Student: How does a binder hold a surface that is greasy in one patch and positively charged in the next? Here the target's helices offer leucine, isoleucine and phenylalanine beside several arginines and a lysine, with acidic residues only here and there, and its neighbouring strands add more greasy side chains. The target is a DUF721 domain-containing protein from Wenzhouxiangellaceae, and the binder is a nanobody.
Target sequence: MEDKPERNLEQVASADRRLQKLIEAGRLFDRLDRLVQPTLPEPARGHIRVACIEGRCLVLAAGSPAWASRARLLADSVLETVNRQLPEPLEQTRVIVVESMAR
Starting nanobody: QVQLQESGGGLVQPGGSLRLSCAASGLIYGVTAMSWYRQAPGKERELVATTLSYGGYTQYADSVKGRFTISRDNAKNTVSLQMNSLKPEDTAVYYCNLLLLVRGRIFNYWGQGTQVTVSS

Backbone model:
């Protein structure tokens, strides 16, 4: 819909501490995803992504059930990569399927 | 599509306690802020408490600080509000709110609300 203007996230964040913290966390997760991608086997890149962190659990998003199975096999390696970037290590991974990534 | 369902509202005497719960359903990934707002008759909706899925950020309105506690179960995408030492001025419809940030876009979801009435 064309009359739904997107605001600059930086301008919105300056007015709302809650939103500021949300955006900061999102930027961290985007950076972790970019660091993970070259560590994946080339066919898997873009199909398995860092989605977020919940508590001490790293959440990976996969573009299909097949990619989710692959992500589970790679999870320990991805977790190790991510943990080098964090002050406290994460302990678990969880894989979700997000089919919108695949298309 | 995300849907929010509140529960736990009701009628309680001053000094009493209630526990509100909000369950989010649907595919939720990325960074979320889950919050409780309230709106009393003739007043504007106000933030009561908020907590994020990452980073430990929690904030309370001054009027409820020390009496209300927000808690979150990320595995179930559920947020709760423990309300102790309730006062008549806490009477309002309480709304669950979820802000979701995915790939630079913010999505905002509201529940239908649950009535809390504090009266003798």
């Amino acid at each position: 819909m064309e009359d739904k203007p997107e605001r600059n996230l930086e301008q919105v964040a300056s007015a709302d501490r809650r939103l500021q913290k949300l955006i900061e966390a999102g930027r961290l997760f985007d950076r972790l995803d970019r660091l993970v991608q070259p560590t994946l086997p080339e066919p898997a890149r873009g199909h398995i992504r860092v989605a977020c962190i919940e508590g001490r659990c790293l959440v990976l998003a996969a573009g299909s059930p097949a990619w989710a199975s692959r992500a589970r096999l790679l999870a320990d390696s991805v977790l190790e990569t991510v943990n080098r970037q964090l002050p406290e290590p994460l302990e678990q991974t969880r894989v979700i399927v997000v089919e919108s990534m695949a298309r | 599509q995300v849907q929010l369902q509140e529960s736990g509202g009701g009628l309680v005497q001053p000094g009493g306690s209630l526990r509100l719960s909000c369950a989010a359903s649907g595919l939720i990934y990325g960074v979320t802020a889950m919050s409780w707002y309230r709106q009393a008759p003739g007043k504007e909706r106000e933030l009561v408490a908020t907590t994020l899925s990452y980073g430990g950020y929690t904030q309370y309105a001054d009027s409820v600080k020390g009496r209300f506690t927000i808690s979150r179960d990320n595995a179930k995408n559920t947020v709760s509000l423990q309300m102790n030492s309730l006062k008549p001025e806490d009477t309002a419809v309480y709304y669950c709110n979820l802000l979701l940030l995915v790939r630079g876009r913010i999505f905002n979801y509201w529940g239908q609300g649950t009535q809390v009435t504090v009266s003798s």

Tutor: The difficulty is matching each patch with the right partner: greasy side chains need greasy neighbours, while arginine and lysine accept aromatic faces, polar groups or acids. Residues are numbered sequentially along each chain. The structures are computed models, and every effect on binding we discuss comes from a calculated judgement of the interface, not from an experiment.

Student: Begin with p.Tyr57Trp in CDR2. What does the tyrosine do?

Tutor: Binder Tyr57 lies against target Arg17, Arg18 and Lys21. The mutation is predicted to be advantageous, so Trp57 enters the working design. It keeps all three contacts, and the backbone of binder Ser53 gains a hydrogen bond with the backbone of target Gly55. A likely reason is tryptophan's larger aromatic surface, which suits positively charged side chains.

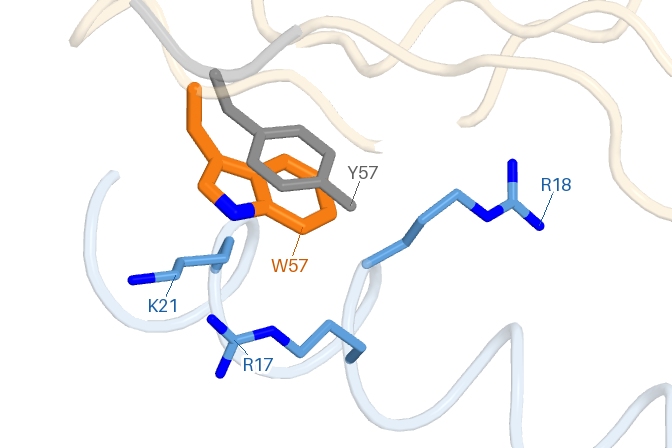
Close-up of p.Tyr57Trp with target Arg17, Arg18 and Lys21; the old side chain is gray, the new one orange and the target's residues blue. Each close-up shows one of several predicted models, with close polar atoms joined by dashes; some don't hold up in repeat predictions, and the text doesn't count them.

Student: In CDR1, p.Ser35Val trades a small polar residue for a greasy one. What is nearby?

Tutor: Binder Ser35 only grazes target Arg18. The valine variant is a poorer predicted binder, and the working design keeps serine. Val35 also just grazes Arg18, while two hydrogen bonds disappear elsewhere: the one from binder Asn97 to Arg18 and the backbone one between binder Ser53 and target Gly55. Perhaps a nonpolar side chain is simply a poor neighbour for arginine here.

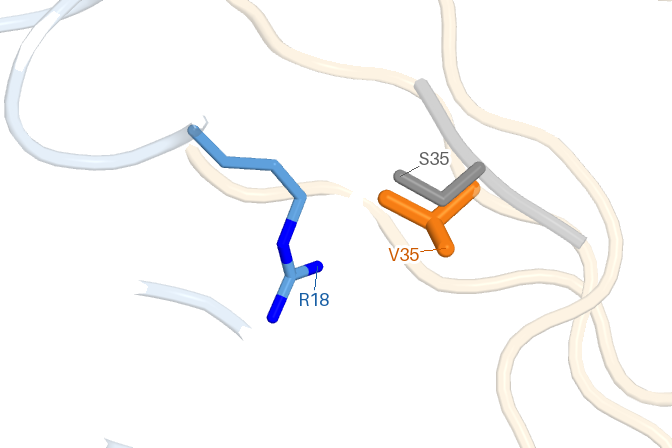
Close-up of p.Ser35Val beside target Arg18.

Student: The next round combines p.Tyr29Arg/Ser35Ala/Ser53Arg. What do those three residues contribute beforehand?

Tutor: Binder Tyr29 rests on target Ile96 and Val98, Ser35 lightly meets Arg18, and Ser53 holds its backbone hydrogen bond with target Gly55. Together the mutations are predicted to be severely damaging, and none is kept. The model gives no reliable placement for the variant, so there are no new contacts to interpret. Placing a charged arginine where tyrosine met greasy residues may contribute, but this round can't divide the blame among the three.

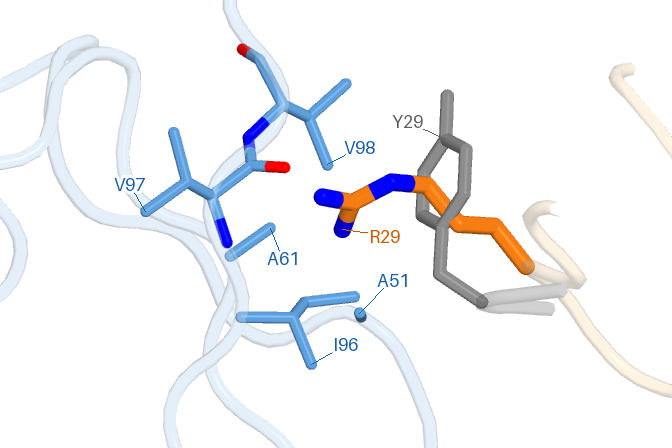
Close-up of p.Tyr29Arg, laid onto the earlier design's pose, near target Ile96, Val97 and Val98.

Student: What about p.Leu101Arg in CDR3, taken alone?

Tutor: Binder Leu101 sits against target Leu22 and Ile23. Replacing it gives a much poorer predicted binder, so leucine stays. Again the variant has no dependable modelled position. A cautious inference is that, in this version of the nanobody, giving up a greasy contact for a charge costs more than it returns.

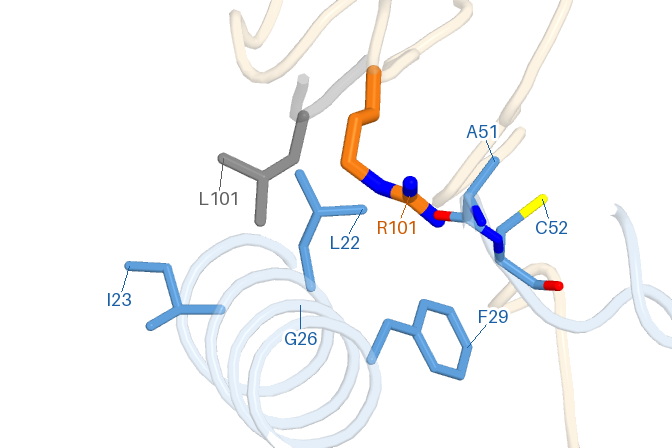
Close-up of p.Leu101Arg, laid onto the earlier design's pose, near target Leu22, Ile23 and Gly26.

Student: Another combination is p.Tyr29Thr/Tyr54Lys/Leu99Ile. Which contacts are at stake?

Tutor: Binder Tyr29 covers target Ile96 and Val98, Tyr54 nestles among Leu28, Phe29 and Ile53, and Leu99 leans on Arg18. The trio is predicted to be strongly damaging, and the working design is unchanged. The model can't settle on a trustworthy arrangement. Lysine is a poor match for the greasy group around Tyr54, which may matter, though the three effects can't be separated.

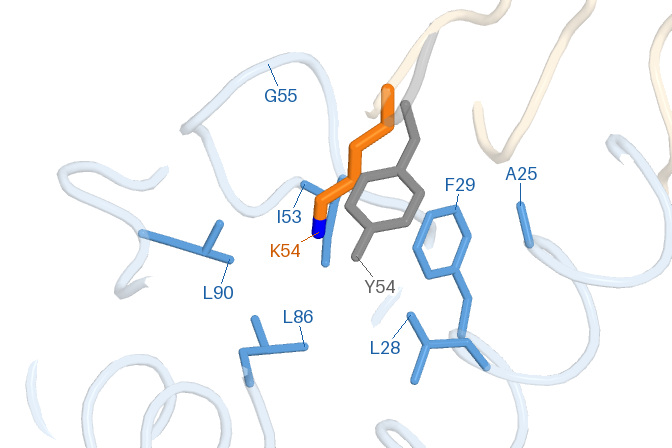
Close-up of p.Tyr54Lys, laid onto the earlier design's pose, near target Leu28, Phe29 and Ile53.

Student: Now p.Val31Pro, back in CDR1. Does valine already have good contacts?

Tutor: It does: binder Val31 touches target Leu22, Ala25 and Phe29. Even so, the proline variant is a better predicted binder, and Pro31 joins Trp57 in the working design. Proline meets the same three residues, while binder Tyr29 loses its contact with Ile96, so the contact list doesn't explain the gain. Proline's stiffness might help hold the loop in a suitable shape, but that is only an inference.

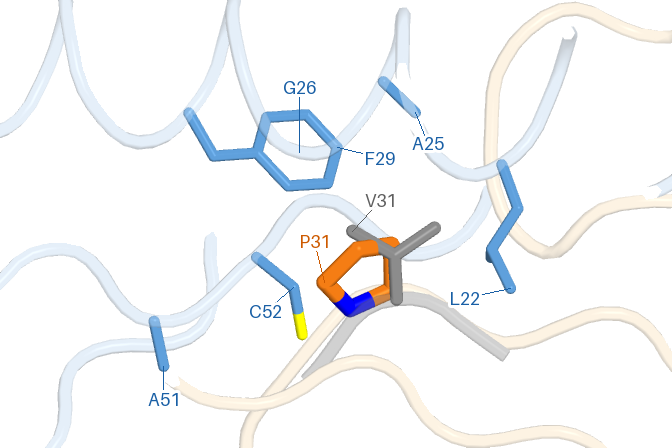
Close-up of p.Val31Pro with target Leu22, Ala25 and Phe29.

Student: With arginine so close, p.Leu99Asp looks like a way to add an opposite charge. What does Leu99 touch?

Tutor: It lies against target Arg18 and Leu19. The mutation is predicted to be tolerated, with about the same binding, and it isn't carried forward. Asp99 forms a salt bridge with Arg18 and still contacts Leu19, but binder Asn97 loses its hydrogen bond to that same arginine. One polar link may be offsetting the other.

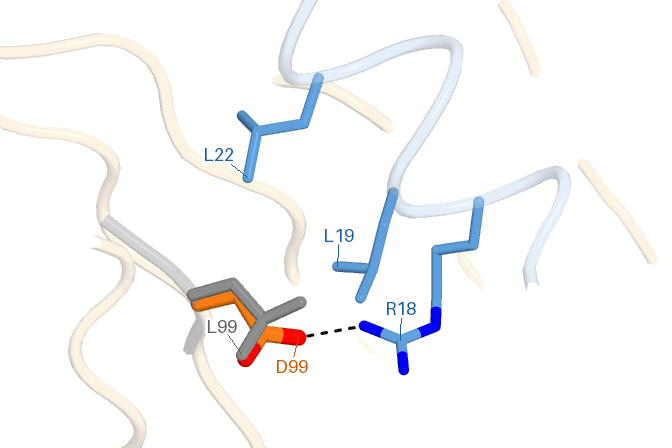
Close-up of p.Leu99Asp with target Arg18 and Leu19.

Student: Consider p.Ile28Lys. Could a lysine there reach an acidic residue?

Tutor: Target Glu54 is close: binder Ile28 makes slight contact with it and with Ile96. Yet lysine makes a poorer predicted binder, and isoleucine remains. Lys28 finds no lasting contact with the target. Around it, binder Tyr29 gains Ala51 while Leu27 loses Val98. Having an opposite charge nearby is evidently no guarantee of a salt bridge, and losing a greasy side chain at this edge may be part of the cost.

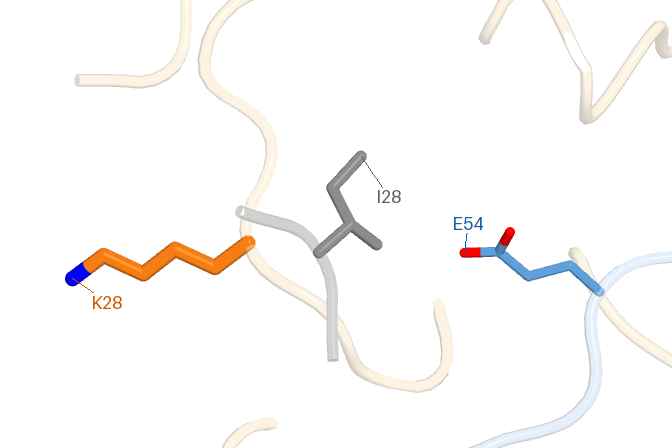
Close-up of p.Ile28Lys near target Glu54.

Student: Position 31 returns with p.Pro31Ile. Isn't isoleucine a natural fit for a greasy pocket?

Tutor: By polarity, yes, since Pro31 sits against target Leu22, Ala25 and Phe29. But the variant is a much poorer predicted binder, and proline stays. Ile31 touches those same three residues, and binder Tyr29 even regains Ile96. Contacts therefore don't account for the drop. Losing proline's stiffness is one possible reason, in keeping with its advantage over valine.

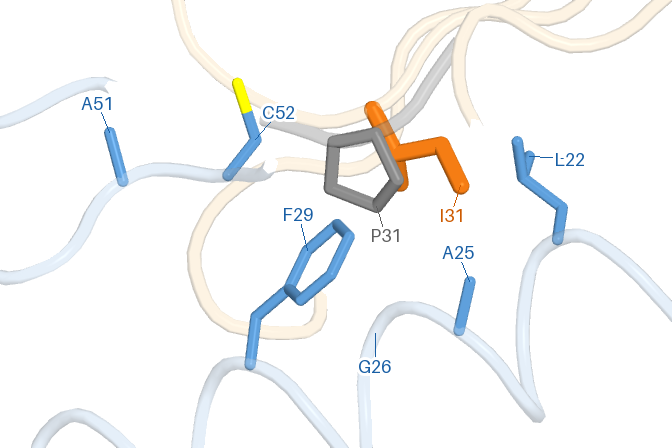
Close-up of p.Pro31Ile with target Leu22, Ala25 and Phe29.

Student: And p.Pro31Arg, at the same spot?

Tutor: The proline being replaced has those same three neighbours, Leu22, Ala25 and Phe29. Arginine is predicted to be highly damaging, and Pro31 is retained. No believable position emerges for the variant. A long, charged side chain is probably ill suited to such greasy surroundings.

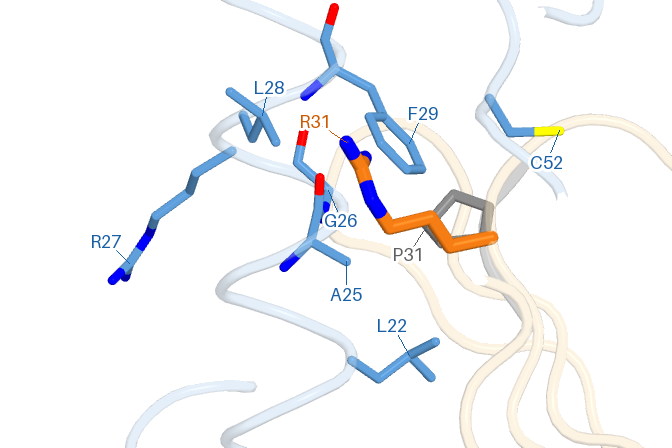
Close-up of p.Pro31Arg, laid onto the earlier design's pose, near target Leu22, Ala25 and Phe29.

Student: Moving outward in CDR3, what does p.Arg103Tyr replace?

Tutor: Binder Arg103 has only fleeting contact with target Ser100 and Met101. The tyrosine variant is an equivalent predicted binder, so the working design doesn't change. Tyr103 keeps just a light touch on Met101. With so little contact before or after, a small effect is unsurprising.

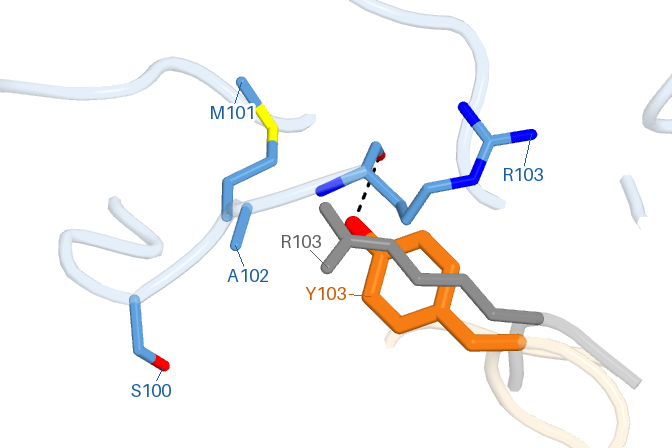
Close-up of p.Arg103Tyr near target Ser100 and Met101.

Student: Then p.Ser35Asn, a polar alternative where valine has already been tried. Does the extra length help?

Tutor: Ser35 still merely brushes target Arg18, so there is room for more contact. Nevertheless, asparagine is predicted to be tolerated and no more, and serine stays. Asn35 does lie against Arg18 and hydrogen-bonds to it, and binder Pro31 gains Gly26, but binder Asn97 loses its own hydrogen bond to Arg18. The new bond may only be replacing the old one.

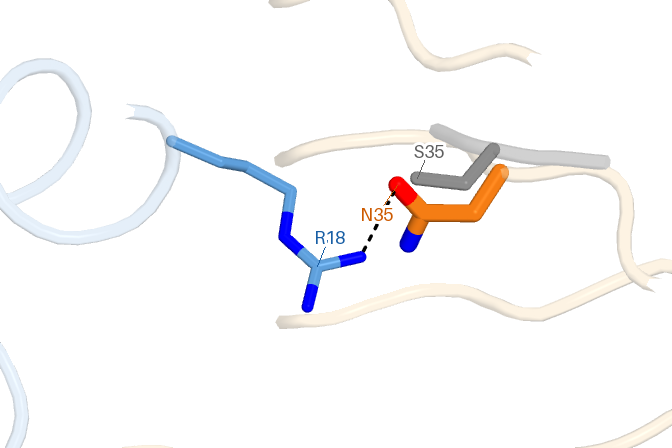
Close-up of p.Ser35Asn beside target Arg18.

Student: What is at stake in p.Arg105Ile?

Tutor: Very little contact: binder Arg105 just reaches target Pro5 and Glu6. The mutation makes no appreciable difference to predicted binding and isn't adopted. Ile105 has no stable contact with the target. Arg105 probably contributes little to begin with.

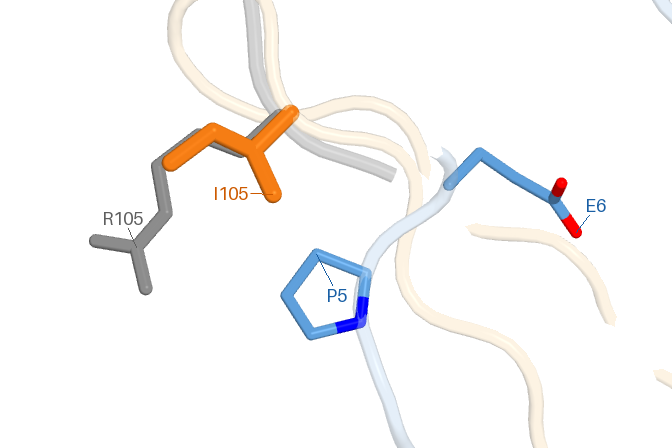
Close-up of p.Arg105Ile near target Pro5 and Glu6.

Student: Next is p.Ala33Leu, a larger greasy residue in CDR1. What does alanine reach?

Tutor: Only target Arg18. Leucine is predicted to be advantageous, so Leu33 joins Pro31 and Trp57 in the working design. It keeps Arg18 and adds Leu22. Nearby, binder Pro31 gains Gly26, Leu101 gains Ile23 and Ile106 gains Leu22, while Leu99 and Asn97 both lose their contacts with Arg18. The likely benefit is a larger greasy side chain that can reach target Leu22.

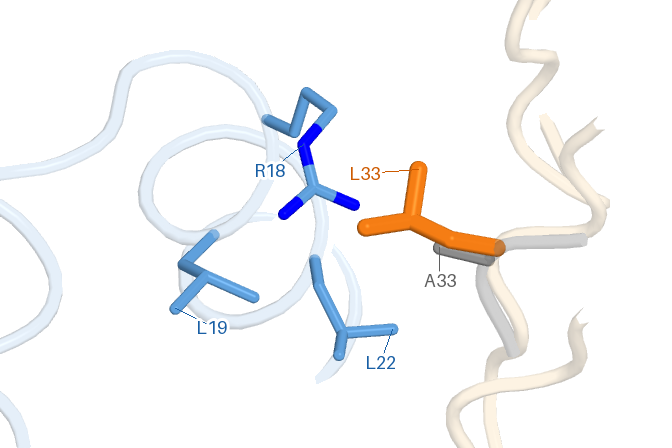
Close-up of p.Ala33Leu with target Arg18 and Leu22.

Student: The following round joins p.Tyr29Ala/Gly55Asp/Leu101Arg, so arginine is tried again at position 101. What are the starting contacts?

Tutor: Binder Tyr29 meets target Val98, binder Gly55 has no steady contact, and Leu101 covers Leu22 and Ile23. The combination is a better predicted binder, and all three mutations enter the working design. Arg101 now forms a salt bridge with target Asp30, hydrogen-bonds to the backbone of Gly26 and lies along Leu22 and Gly26, despite having the like-charged Arg27 close by. Ala29 makes only glancing contacts, and Asp55 makes none that last.

Student: Why would arginine work here after failing alone?

Tutor: The surroundings differ: Pro31 and Leu33 are already present, and two other mutations arrive with it. The salt bridge to Asp30 is a plausible contributor, but no variant isolates it. Other contacts shift too. Binder Tyr54 adds Ala25 and takes over from Ser53 the backbone hydrogen bond with target Gly55, Ile106 gains Ile23, and Pro31 loses Ala25.

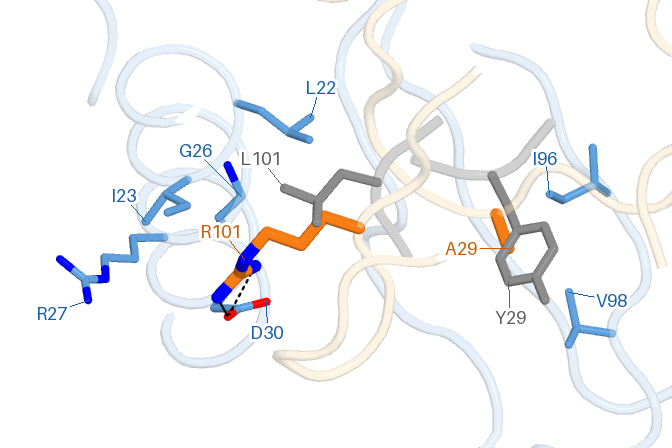
Close-up of p.Leu101Arg and p.Tyr29Ala with target Leu22, Gly26, Arg27, Asp30 and Val98.

Student: Finally, p.Leu27Arg. What does Leu27 hold?

Tutor: Binder Leu27 sits against target Val98. Arginine is predicted to be neutral, so leucine stays. Arg27 of the binder loses Val98 and only skims target Ser100. That greasy contact seems to matter little to the prediction.

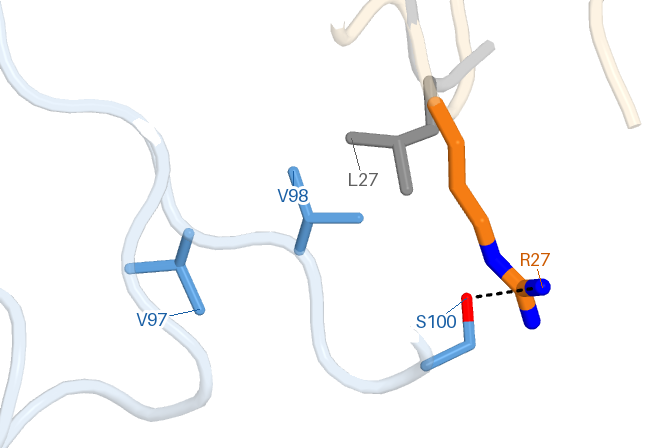
Close-up of p.Leu27Arg near target Val98 and Ser100.

Student: Which design is the overall best, then?

Tutor: The one carrying p.Tyr29Ala/Val31Pro/Ala33Leu/Gly55Asp/Tyr57Trp/Leu101Arg. It is a far better predicted binder than the starting nanobody, and its modelled interface is confident.
Final nanobody: QVQLQESGGGLVQPGGSLRLSCAASGLIAGPTLMSWYRQAPGKERELVATTLSYDGWTQYADSVKGRFTISRDNAKNTVSLQMNSLKPEDTAVYYCNLLLRVRGRIFNYWGQGTQVTVSS

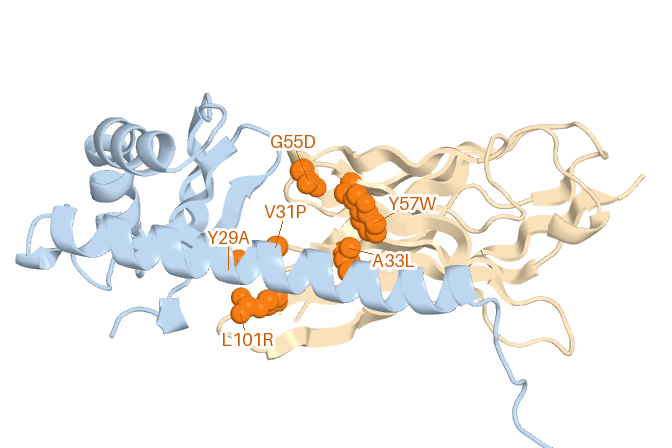
The whole final complex, with the target pale blue, the nanobody pale orange and the side chains that differ from the start shown as orange spheres.

Student: What does this target want from a binder?

Tutor: The predictions favor a greasy core with well-placed polar contacts around it. At binder position 31, compact proline beside target Leu22 and Phe29 is preferred to valine, and isoleucine and arginine are best avoided. At position 33, leucine is favored over alanine because it probably makes better use of Leu22. Tyr54 fills the greasy site formed by Ala25, Leu28, Phe29 and Ile53. Lysine there fared badly, though only in a combination.

Student: And the charged parts?

Tutor: Over target Arg17, Arg18 and Lys21, the broad aromatic face of Trp57 is favored. Beside Arg18, position 35 accepts small polar serine or asparagine, while valine is disfavored. At position 101, arginine can reach Asp30, but its success is seen only in the final setting and alongside other mutations, so it isn't a general rule. Binder Arg72 also forms a salt bridge with target Glu54 in the final model, whereas lysine at position 28 finds no such partner.

Student: Where is there freedom, and where is there doubt?

Tutor: Positions 27, 99, 103 and 105 tolerate the single changes tried, so they look like weaker levers. Position 29 is unresolved: arginine, threonine and alanine were tested only in combinations, and just the one with alanine did well. The same caution applies to Asp55. The broader lesson is to match each patch's chemistry, and then to remember that a matching contact, or even an added hydrogen bond, doesn't ensure a better prediction.